Shaping a nanobody against a STAS/SEC14 domain protein

The target, a STAS/SEC14 domain-containing protein from a Bacillota bacterium: MEIKTLTHKGKELLYLDFSYGDMLDKKQEVLNLIEEAKSYIAKQAPNSLLTLTNVTGLRFSMELVNTIKDFSLHNQPYVKAAAIVGIAGIQKVAYDAVIKLTKRNIPLFPSVEEAMDWLVEQ

The starting nanobody: QVQLQESGGGLVQAGGSLRLSCKASGITDDNPFMTWYRQAPGKERELVALITFDDASQTVDSVKGRFTISRDNVQNTVYLEMNNLKPEDTAVYYCNAEGFFSTPEYWGQGTQVTVSS

Backbone model:
Amino acid sequence: MEIKTLTHKGKELLYLDFSYGDMLDKKQEVLNLIEEAKSYIAKQAPNSLLTLTNVTGLRFSMELVNTIKDFSLHNQPYVKAAAIVGIAGIQKVAYDAVIKLTKRNIPLFPSVEEAMDWLVEQ
Amino acid sequence: QVQLQESGGGLVQAGGSLRLSCKASGITDDNPFMTWYRQAPGKERELVALITFDDASQTVDSVKGRFTISRDNVQNTVYLEMNNLKPEDTAVYYCNAEGFFSTPEYWGQGTQVTVSS
Repeated sequence: MEIKTLTHKGKELLYLDFSYGDMLDKKQEVLNLIEEAKSYIAKQAPNSLLTLTNVTGLRFSMELVNTIKDFSLHNQPYVKAAAIVGIAGIQKVAYDAVIKLTKRNIPLFPSVEEAMDWLVEQ
Repeated sequence: QVQLQESGGGLVQAGGSLRLSCKASGITDDNPFMTWYRQAPGKERELVALITFDDASQTVDSVKGRFTISRDNVQNTVYLEMNNLKPEDTAVYYCNAEGFFSTPEYWGQGTQVTVSS
């Protein structure tokens, strides 16, 4: 799990990698990374970020849904476009409900490459 | 204040069926999901099924095809239909109202389901 900057087709992307995180046995590690990401994002210029969040294999919990809402709200002034990969099954049902209620446009993509291709056109 | 009351548990033979009910009051727009969890003896509480405010629903893979979650908005009741029950389904089943950040989550007191072989 890590936060890093990527360059894709000449554009800078903020890559938020939560893949294979463990909200059951290593919850504090996931929460610490979320707080690190919030702190980094809050230092950026308004409406400047293209963000890609990877949650592949993240062991999902309902507590994480509440954390995602908070994360999305705090990041909103800084983010020009956001994309997510790695949501499936019961997590997708929960995600779709959160998106409807927060009225955010954060599309899901089947792969990191497709998400990056979309982000650089925004 | 949200209040949740489960019912419909009991003793049933393997292969049998039960329908659990969760009567809910005080649910608001800040509670986007209703969920069923279960806890077997000596195990942690695990997610079983989820239904959203707009009736999208899903179960976990271990009960796929056997359990169905549904809601009756007139009765303010969420149901868990359990078919082809197996001894490993033995647990206390809990209804839960999930809240957005800063909104408390709410739990029922649980209903025992016991599946004998």

The site is mostly helical. One stretch of the target supplies M62, V65, N66, K69 and D70, and another supplies the hydrophobic I90, V93, A94, A97, V98 and L101, along with the charged K100. Numbering is sequential along each chain, with no antibody scheme applied, and every change is to the nanobody. All structures and binding outcomes here come from computation, with nothing measured. Each candidate is built on the running best and compared with it.

1. Problem: G99 in CDR3 hydrogen-bonds through its backbone to target N66. What does G99->A do? Solution: The candidate is predicted to bind worse, and the starting design stays. The model cannot place it reliably. A backbone bond needs no particular side chain, so the contacts leave this loss unexplained.

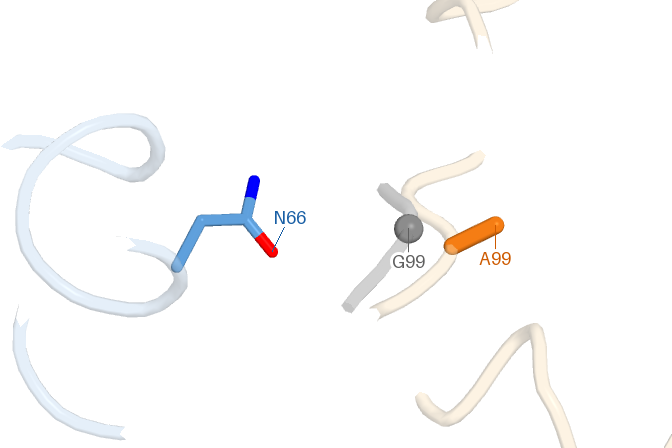
G99->A near target N66, overlaid on the earlier pose, with the old side chain gray, the new one orange and target residues blue. Dashes in these pictures mark polar contacts in a single prediction; the discussion ignores those that don't recur across predictions.

2. Problem: F33 in CDR1 rests on target M62, V65 and A94, and L50 in CDR2 on target I90, V93 and A94. In CDR3, F100 meets target K69, V98 and L101, while F101 contacts target N66, K69 and D70. How does F33->L/L50->W/F100->D/F101->W fare? Solution: It is less likely to bind, by the model, and is dropped. No dependable pose emerges. Putting a charge against hydrophobic residues could be costly, as could the bulky tryptophans.

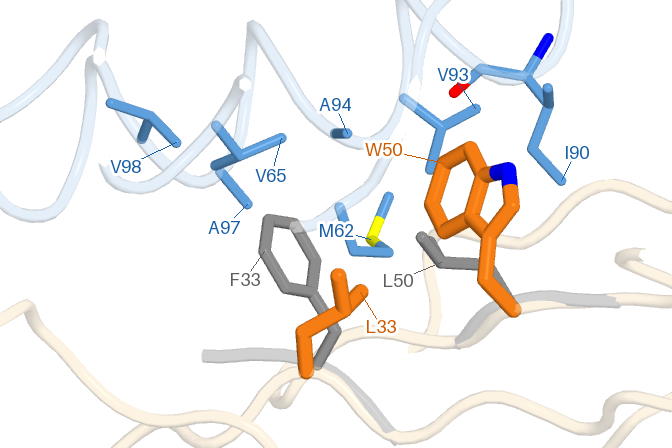
F33->L/L50->W overlaid on the earlier pose, near target M62, V65, I90, V93 and A94.

3. Problem: The ring of F100 lies against target K69, V98 and L101. What follows from F100->L alone? Solution: This candidate is predicted to bind better and becomes the running best. Leucine keeps target V98 and L101 but leaves K69, and the nanobody's P32 loses target L101. A smaller hydrophobic side chain may settle more easily against this helix.

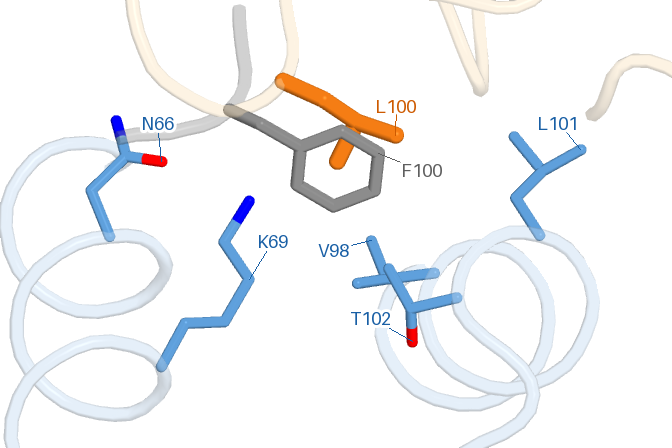
F100->L beside target K69, V98 and L101.

4. Problem: P32 now touches target V98, F33 meets target M62 and A94, T52 in CDR2 sits on target V93 and A97, and F101 reaches target K69 and T102. What about P32->Y/F33->W/T52->S/F101->I? Solution: Predicted binding is far worse, so the running best stands. The pose becomes uncertain. Larger rings may crowd CDR1, and serine lacks threonine's methyl group, but their effects cannot be separated.

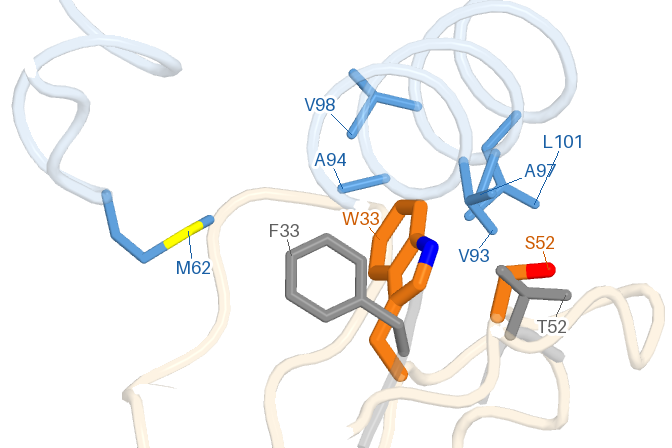
F33->W/T52->S overlaid on the earlier pose, near target M62, V93, A94 and A97.

5. Problem: In CDR2, L50 and T52 cover target I90, V93, A94 and A97, D54 forms a salt bridge with target K100, and S57 grazes target V93. Where does L50->Y/T52->Y/D54->E/S57->V lead? Solution: The model rates it far less likely to bind, and it is set aside. It has no trustworthy placement. Glutamate preserves the charge, so suspicion falls more on the tyrosines, which may hold the loop away from the helix.

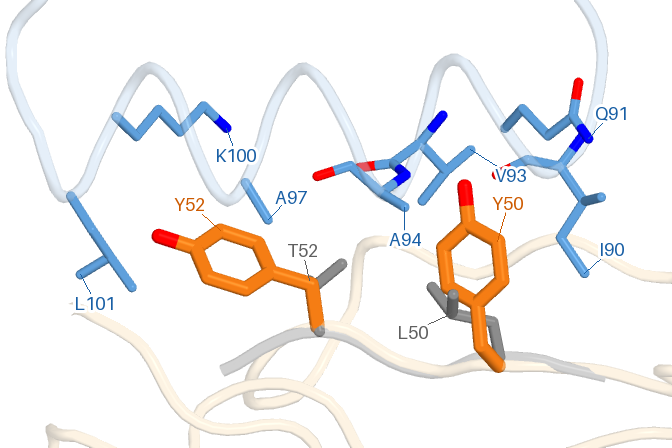
L50->Y/T52->Y overlaid on the earlier pose, near target I90, V93, A94 and A97.

6. Problem: T52 lies against target V93 and A97. What happens with just T52->L? Solution: The candidate is predicted to bind far more weakly and is discarded. This change alone costs the design a reliable pose. Leucine suits such neighbors chemically, so the position probably depends on threonine's compact, branched shape.

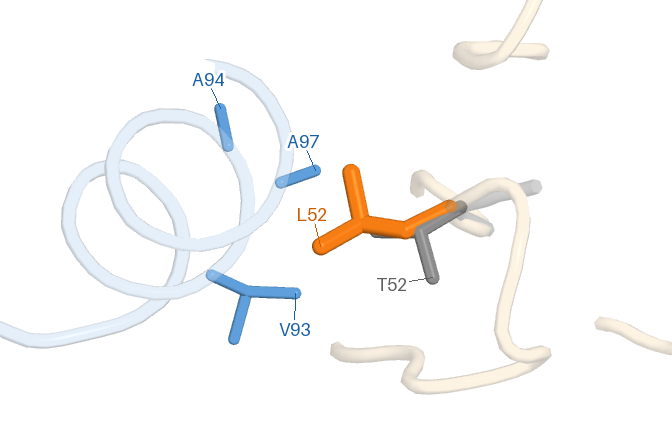
T52->L overlaid on the earlier pose, near target V93, A94 and A97.

7. Problem: F33 touches target M62 and A94, Q58 in CDR2 lies along target G89, I90 and V93, and T103 in CDR3 has no lasting contact. What does F33->I/Q58->D/T103->N bring? Solution: Predicted binding is about the same, and the running best is kept. I33 retains only target M62, D58 keeps target I90 and V93, and N103 stays free. Framework V60 gains target I90, but P32 and L50 lose some packing, and the nanobody's E105 nears the like-charged target E63. Gains and losses may cancel.

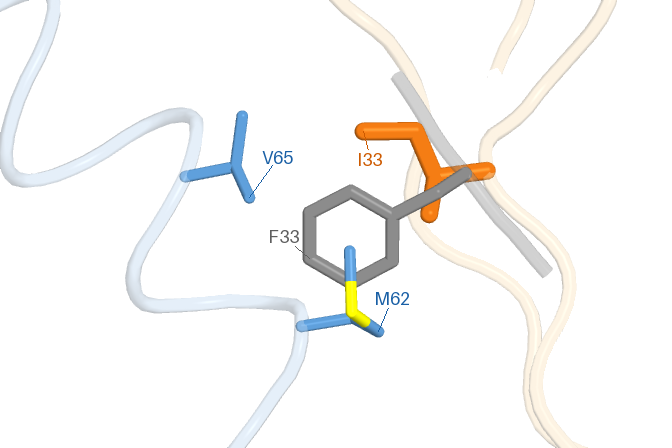
F33->I near target M62 and V65, with the old binder overlaid on the new pose.

8. Problem: Q58 contacts target G89, I90 and V93, E98 in CDR3 leans on target M62, and F101 meets target K69 and T102. How does Q58->D/E98->M/F101->R compare? Solution: It is predicted to bind more tightly, and all three changes carry forward. D58 holds target I90 and V93, and framework V60 gains target I90. M98 reaches target M62 and V65, while R101 finds no regular partner. Replacing a charge with methionine beside hydrophobic residues plausibly helps, though that change is not tested alone.

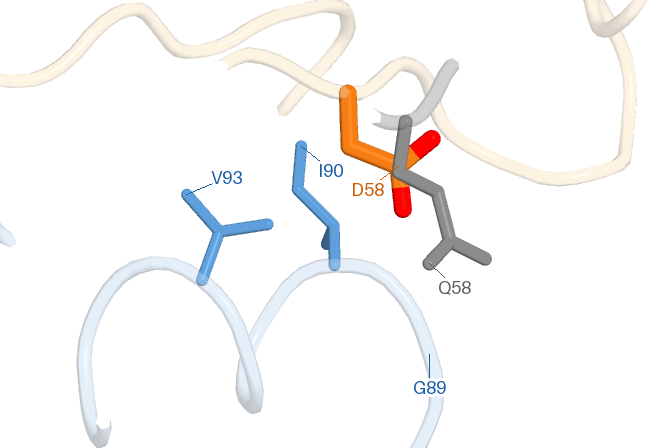
Q58->D beside target G89, I90 and V93.

9. Problem: D58 rests on target I90 and V93, M98 on target M62 and V65, and L100 on target L101, while S102 makes no consistent contact. What comes of D58->G/M98->N/L100->F/S102->K? Solution: The prediction hardly moves, and the running best stays. G58 only brushes its neighbors, N98 keeps just target M62, F100 adds target K69, and K102 remains free. Framework E44 loses a salt bridge to target R59, and L50 loses target A94. The contacts do not explain why these losses cost so little.

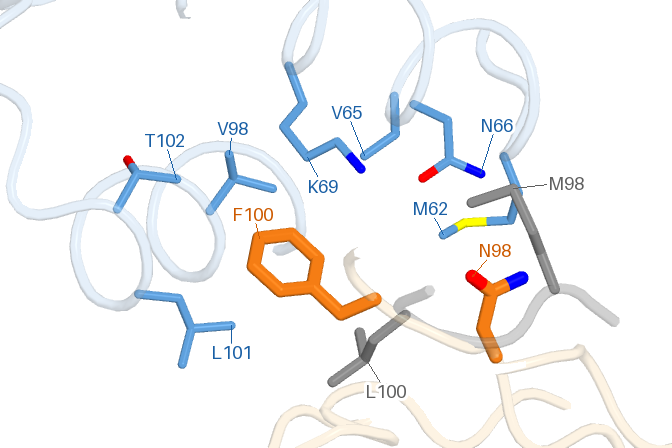
L100->F/M98->N near target M62, V65, K69 and L101.

10. Problem: L50 sits on target I90, V93 and A94, A56 and S57 skim target V93, and L100 touches target L101. What is the effect of L50->W/A56->Y/S57->F/L100->W? Solution: This candidate is far less likely to bind, by the model, and goes no further. No convincing complex forms. Together, the aromatic rings probably demand more room than the helical surface offers.

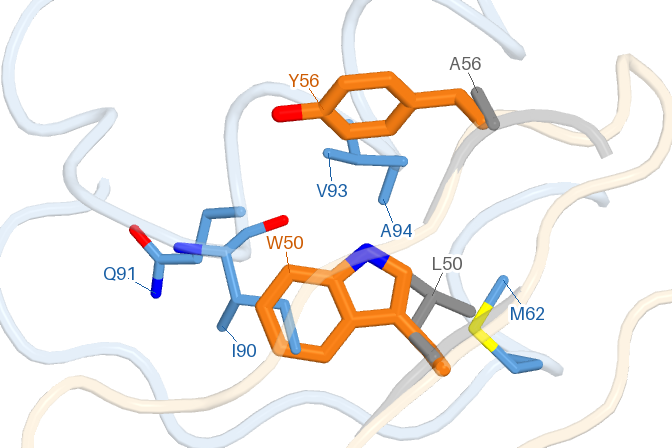
L50->W/A56->Y overlaid on the earlier pose, near target I90, V93 and A94.

11. Problem: F33 now only grazes target M62 and A97, and T103 has no steady partner. How does F33->I/T103->N do here? Solution: The pair is predicted to bind worse and is not kept. I33 settles on target M62 and A94, and N103 brushes target N66. However, L50 loses target A94, and F53 in CDR2 loses target K100, so the local gain may come at CDR2's expense.

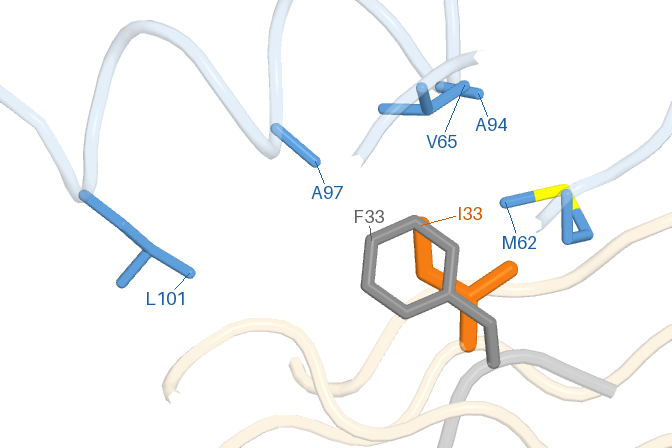
F33->I near target M62, A94 and A97.

12. Problem: F53 covers target A97, K100 and L101, while E105 in CDR3 just reaches target M62. What does F53->S/E105->G yield? Solution: Binding is predicted to be far weaker, leaving the running best in place. The model finds no firm pose. Losing the ring's broad hydrophobic contact is the likelier cause, although glycine could also loosen CDR3.

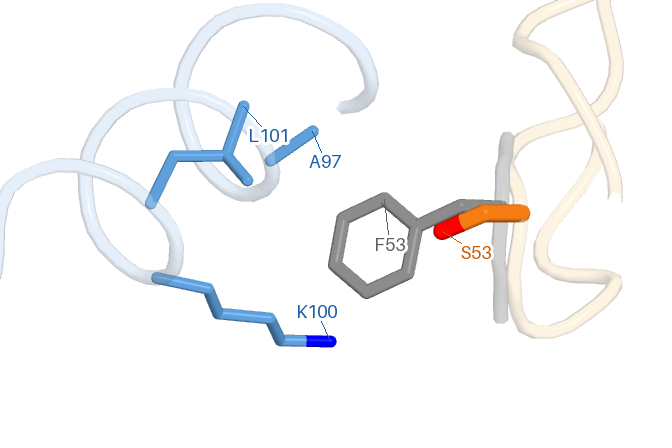
F53->S overlaid on the earlier pose, near target A97, K100 and L101.

13. Problem: F33 lightly touches target M62 and A97, T59 skims target I90, N96 skims target M62, and L100 rests on target L101. What about F33->I/T59->N/N96->Q/L100->K? Solution: The candidate is predicted to bind far worse and is dropped. Its placement is unreliable. Lysine may be at fault, since it brings a positive charge to a hydrophobic spot near target K69.

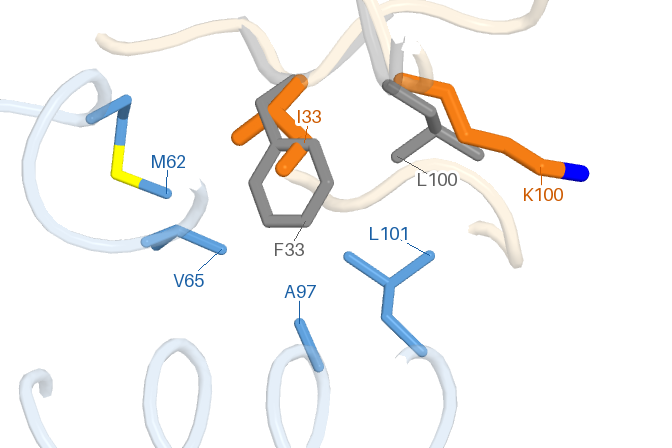
F33->I/L100->K near target M62, A97 and L101.

14. Problem: F33 brushes target M62 and A97, D54 pairs with target K100, D58 lies on target I90 and V93, and T103 is free. How does F33->L/D54->Y/D58->N/T103->N turn out? Solution: By the model it is less likely to bind, so the running best holds. L33 meets target M62, and N58 keeps the old contacts. N103 hydrogen-bonds to target K69 and D70, as does L100's backbone to K69. Y54 lies against target K100 and bonds to the backbone of target A97, but the salt bridge is gone, and L50 and F53 lose packing. Those CDR2 losses may outweigh the new bonds.

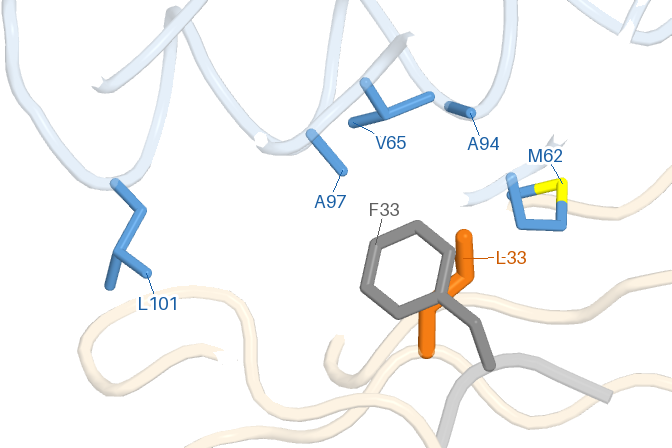
F33->L near target M62, V65 and A97.

15. Problem: L50 contacts target I90, V93 and A94, F53 covers target A97, K100 and L101, D54 pairs with target K100, and N96 grazes target M62. Where does L50->T/F53->Y/D54->G/N96->Y land? Solution: Predicted binding is much weaker, and the candidate is set aside. The model cannot settle on a pose. Shortening the leucine and removing the acid may weaken CDR2's hydrophobic and electrostatic hold together.

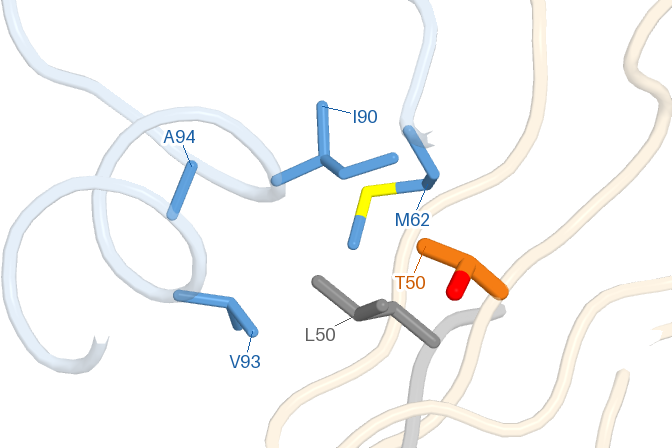
L50->T near target I90, V93 and A94.

16. Problem: A56 skims target V93, while N31 in CDR1 and T103 and P104 in CDR3 have no lasting contacts. What results from N31->L/A56->R/T103->N/P104->T? Solution: It is predicted to bind better and takes over as the running best. R56 forms a salt bridge with target D96. N103 rests on target N66 and hydrogen-bonds to target K69, which also bonds to L100's backbone. L31 brushes target L101, and T104 stays free. The new polar links probably help because existing packing survives, though no single change can take the credit.

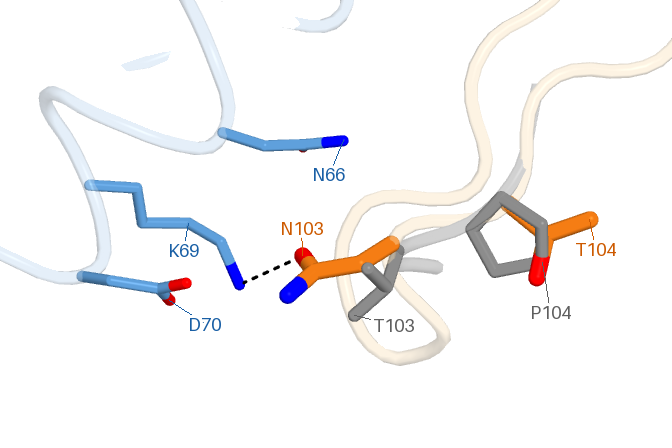
T103->N/P104->T near target N66, K69 and D70, with the old binder overlaid on the new pose.

17. Problem: F33 now lies on target F60, A94 and V98, and G99 has no regular contact. What does F33->I/G99->N do? Solution: The model makes this candidate more likely to bind, and both changes are kept. I33 moves to target M62, while N99 has no steady partner. Framework Y37 hydrogen-bonds to the backbone of target M62, framework L47 gains target F60, and D54 adds packing on target K100, though P32 loses its contacts. The nanobody may have reseated slightly. Isoleucine at 33 appeared earlier without a gain, so any benefit seems to depend on its surroundings.

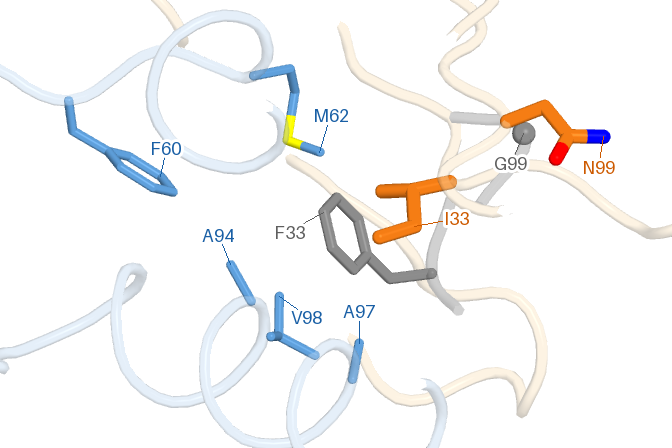
F33->I/G99->N near target F60, M62, A94 and V98.

Candidate 17 is the overall best, predicted to bind far better than the start, with a confidently modelled interface. It carries N31->L/F33->I/A56->R/Q58->D/E98->M/G99->N/F100->L/F101->R/T103->N/P104->T.

Its sequence: QVQLQESGGGLVQAGGSLRLSCKASGITDDLPIMTWYRQAPGKERELVALITFDDRSDTVDSVKGRFTISRDNVQNTVYLEMNNLKPEDTAVYYCNAMNLRSNTEYWGQGTQVTVSS

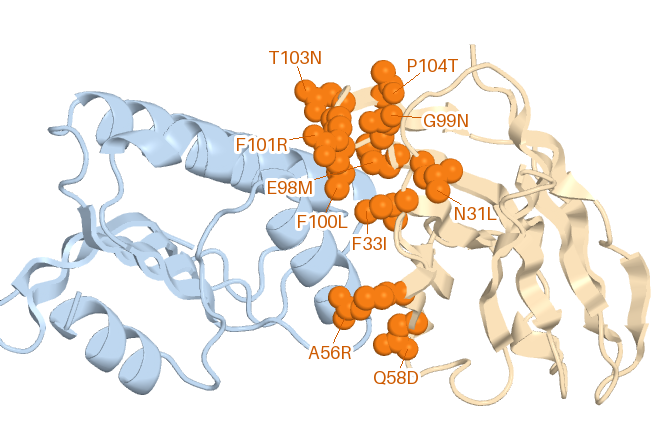
The final complex, with the target pale blue, the nanobody pale orange and side chains that differ from the start as orange spheres.

The predictions favor a close-fitting CDR2 over target I90, V93 and A97, with leucine at nanobody position 50, threonine at 52 and phenylalanine at 53. Beside that patch they favor complementary charges: the nanobody's D54 for target K100 and R56 for target D96.

Around target M62, the best design uses the flexible or branched hydrophobic side chains of M98 and I33, supported by a hydrogen bond from Y37 and by L47 on target F60. Leucine at nanobody position 100 suits target L101, and asparagine at 103 supplies hydrogen bonds to target K69 and D70.

The predictions argue against replacing T52, putting large rings at 50, placing a charge at 100, or giving up the F53 ring or the D54 acid. Of these, only T52->L was tested alone, so the others are less certain. Above all, they favor adding contacts while keeping CDR2 seated on its helix.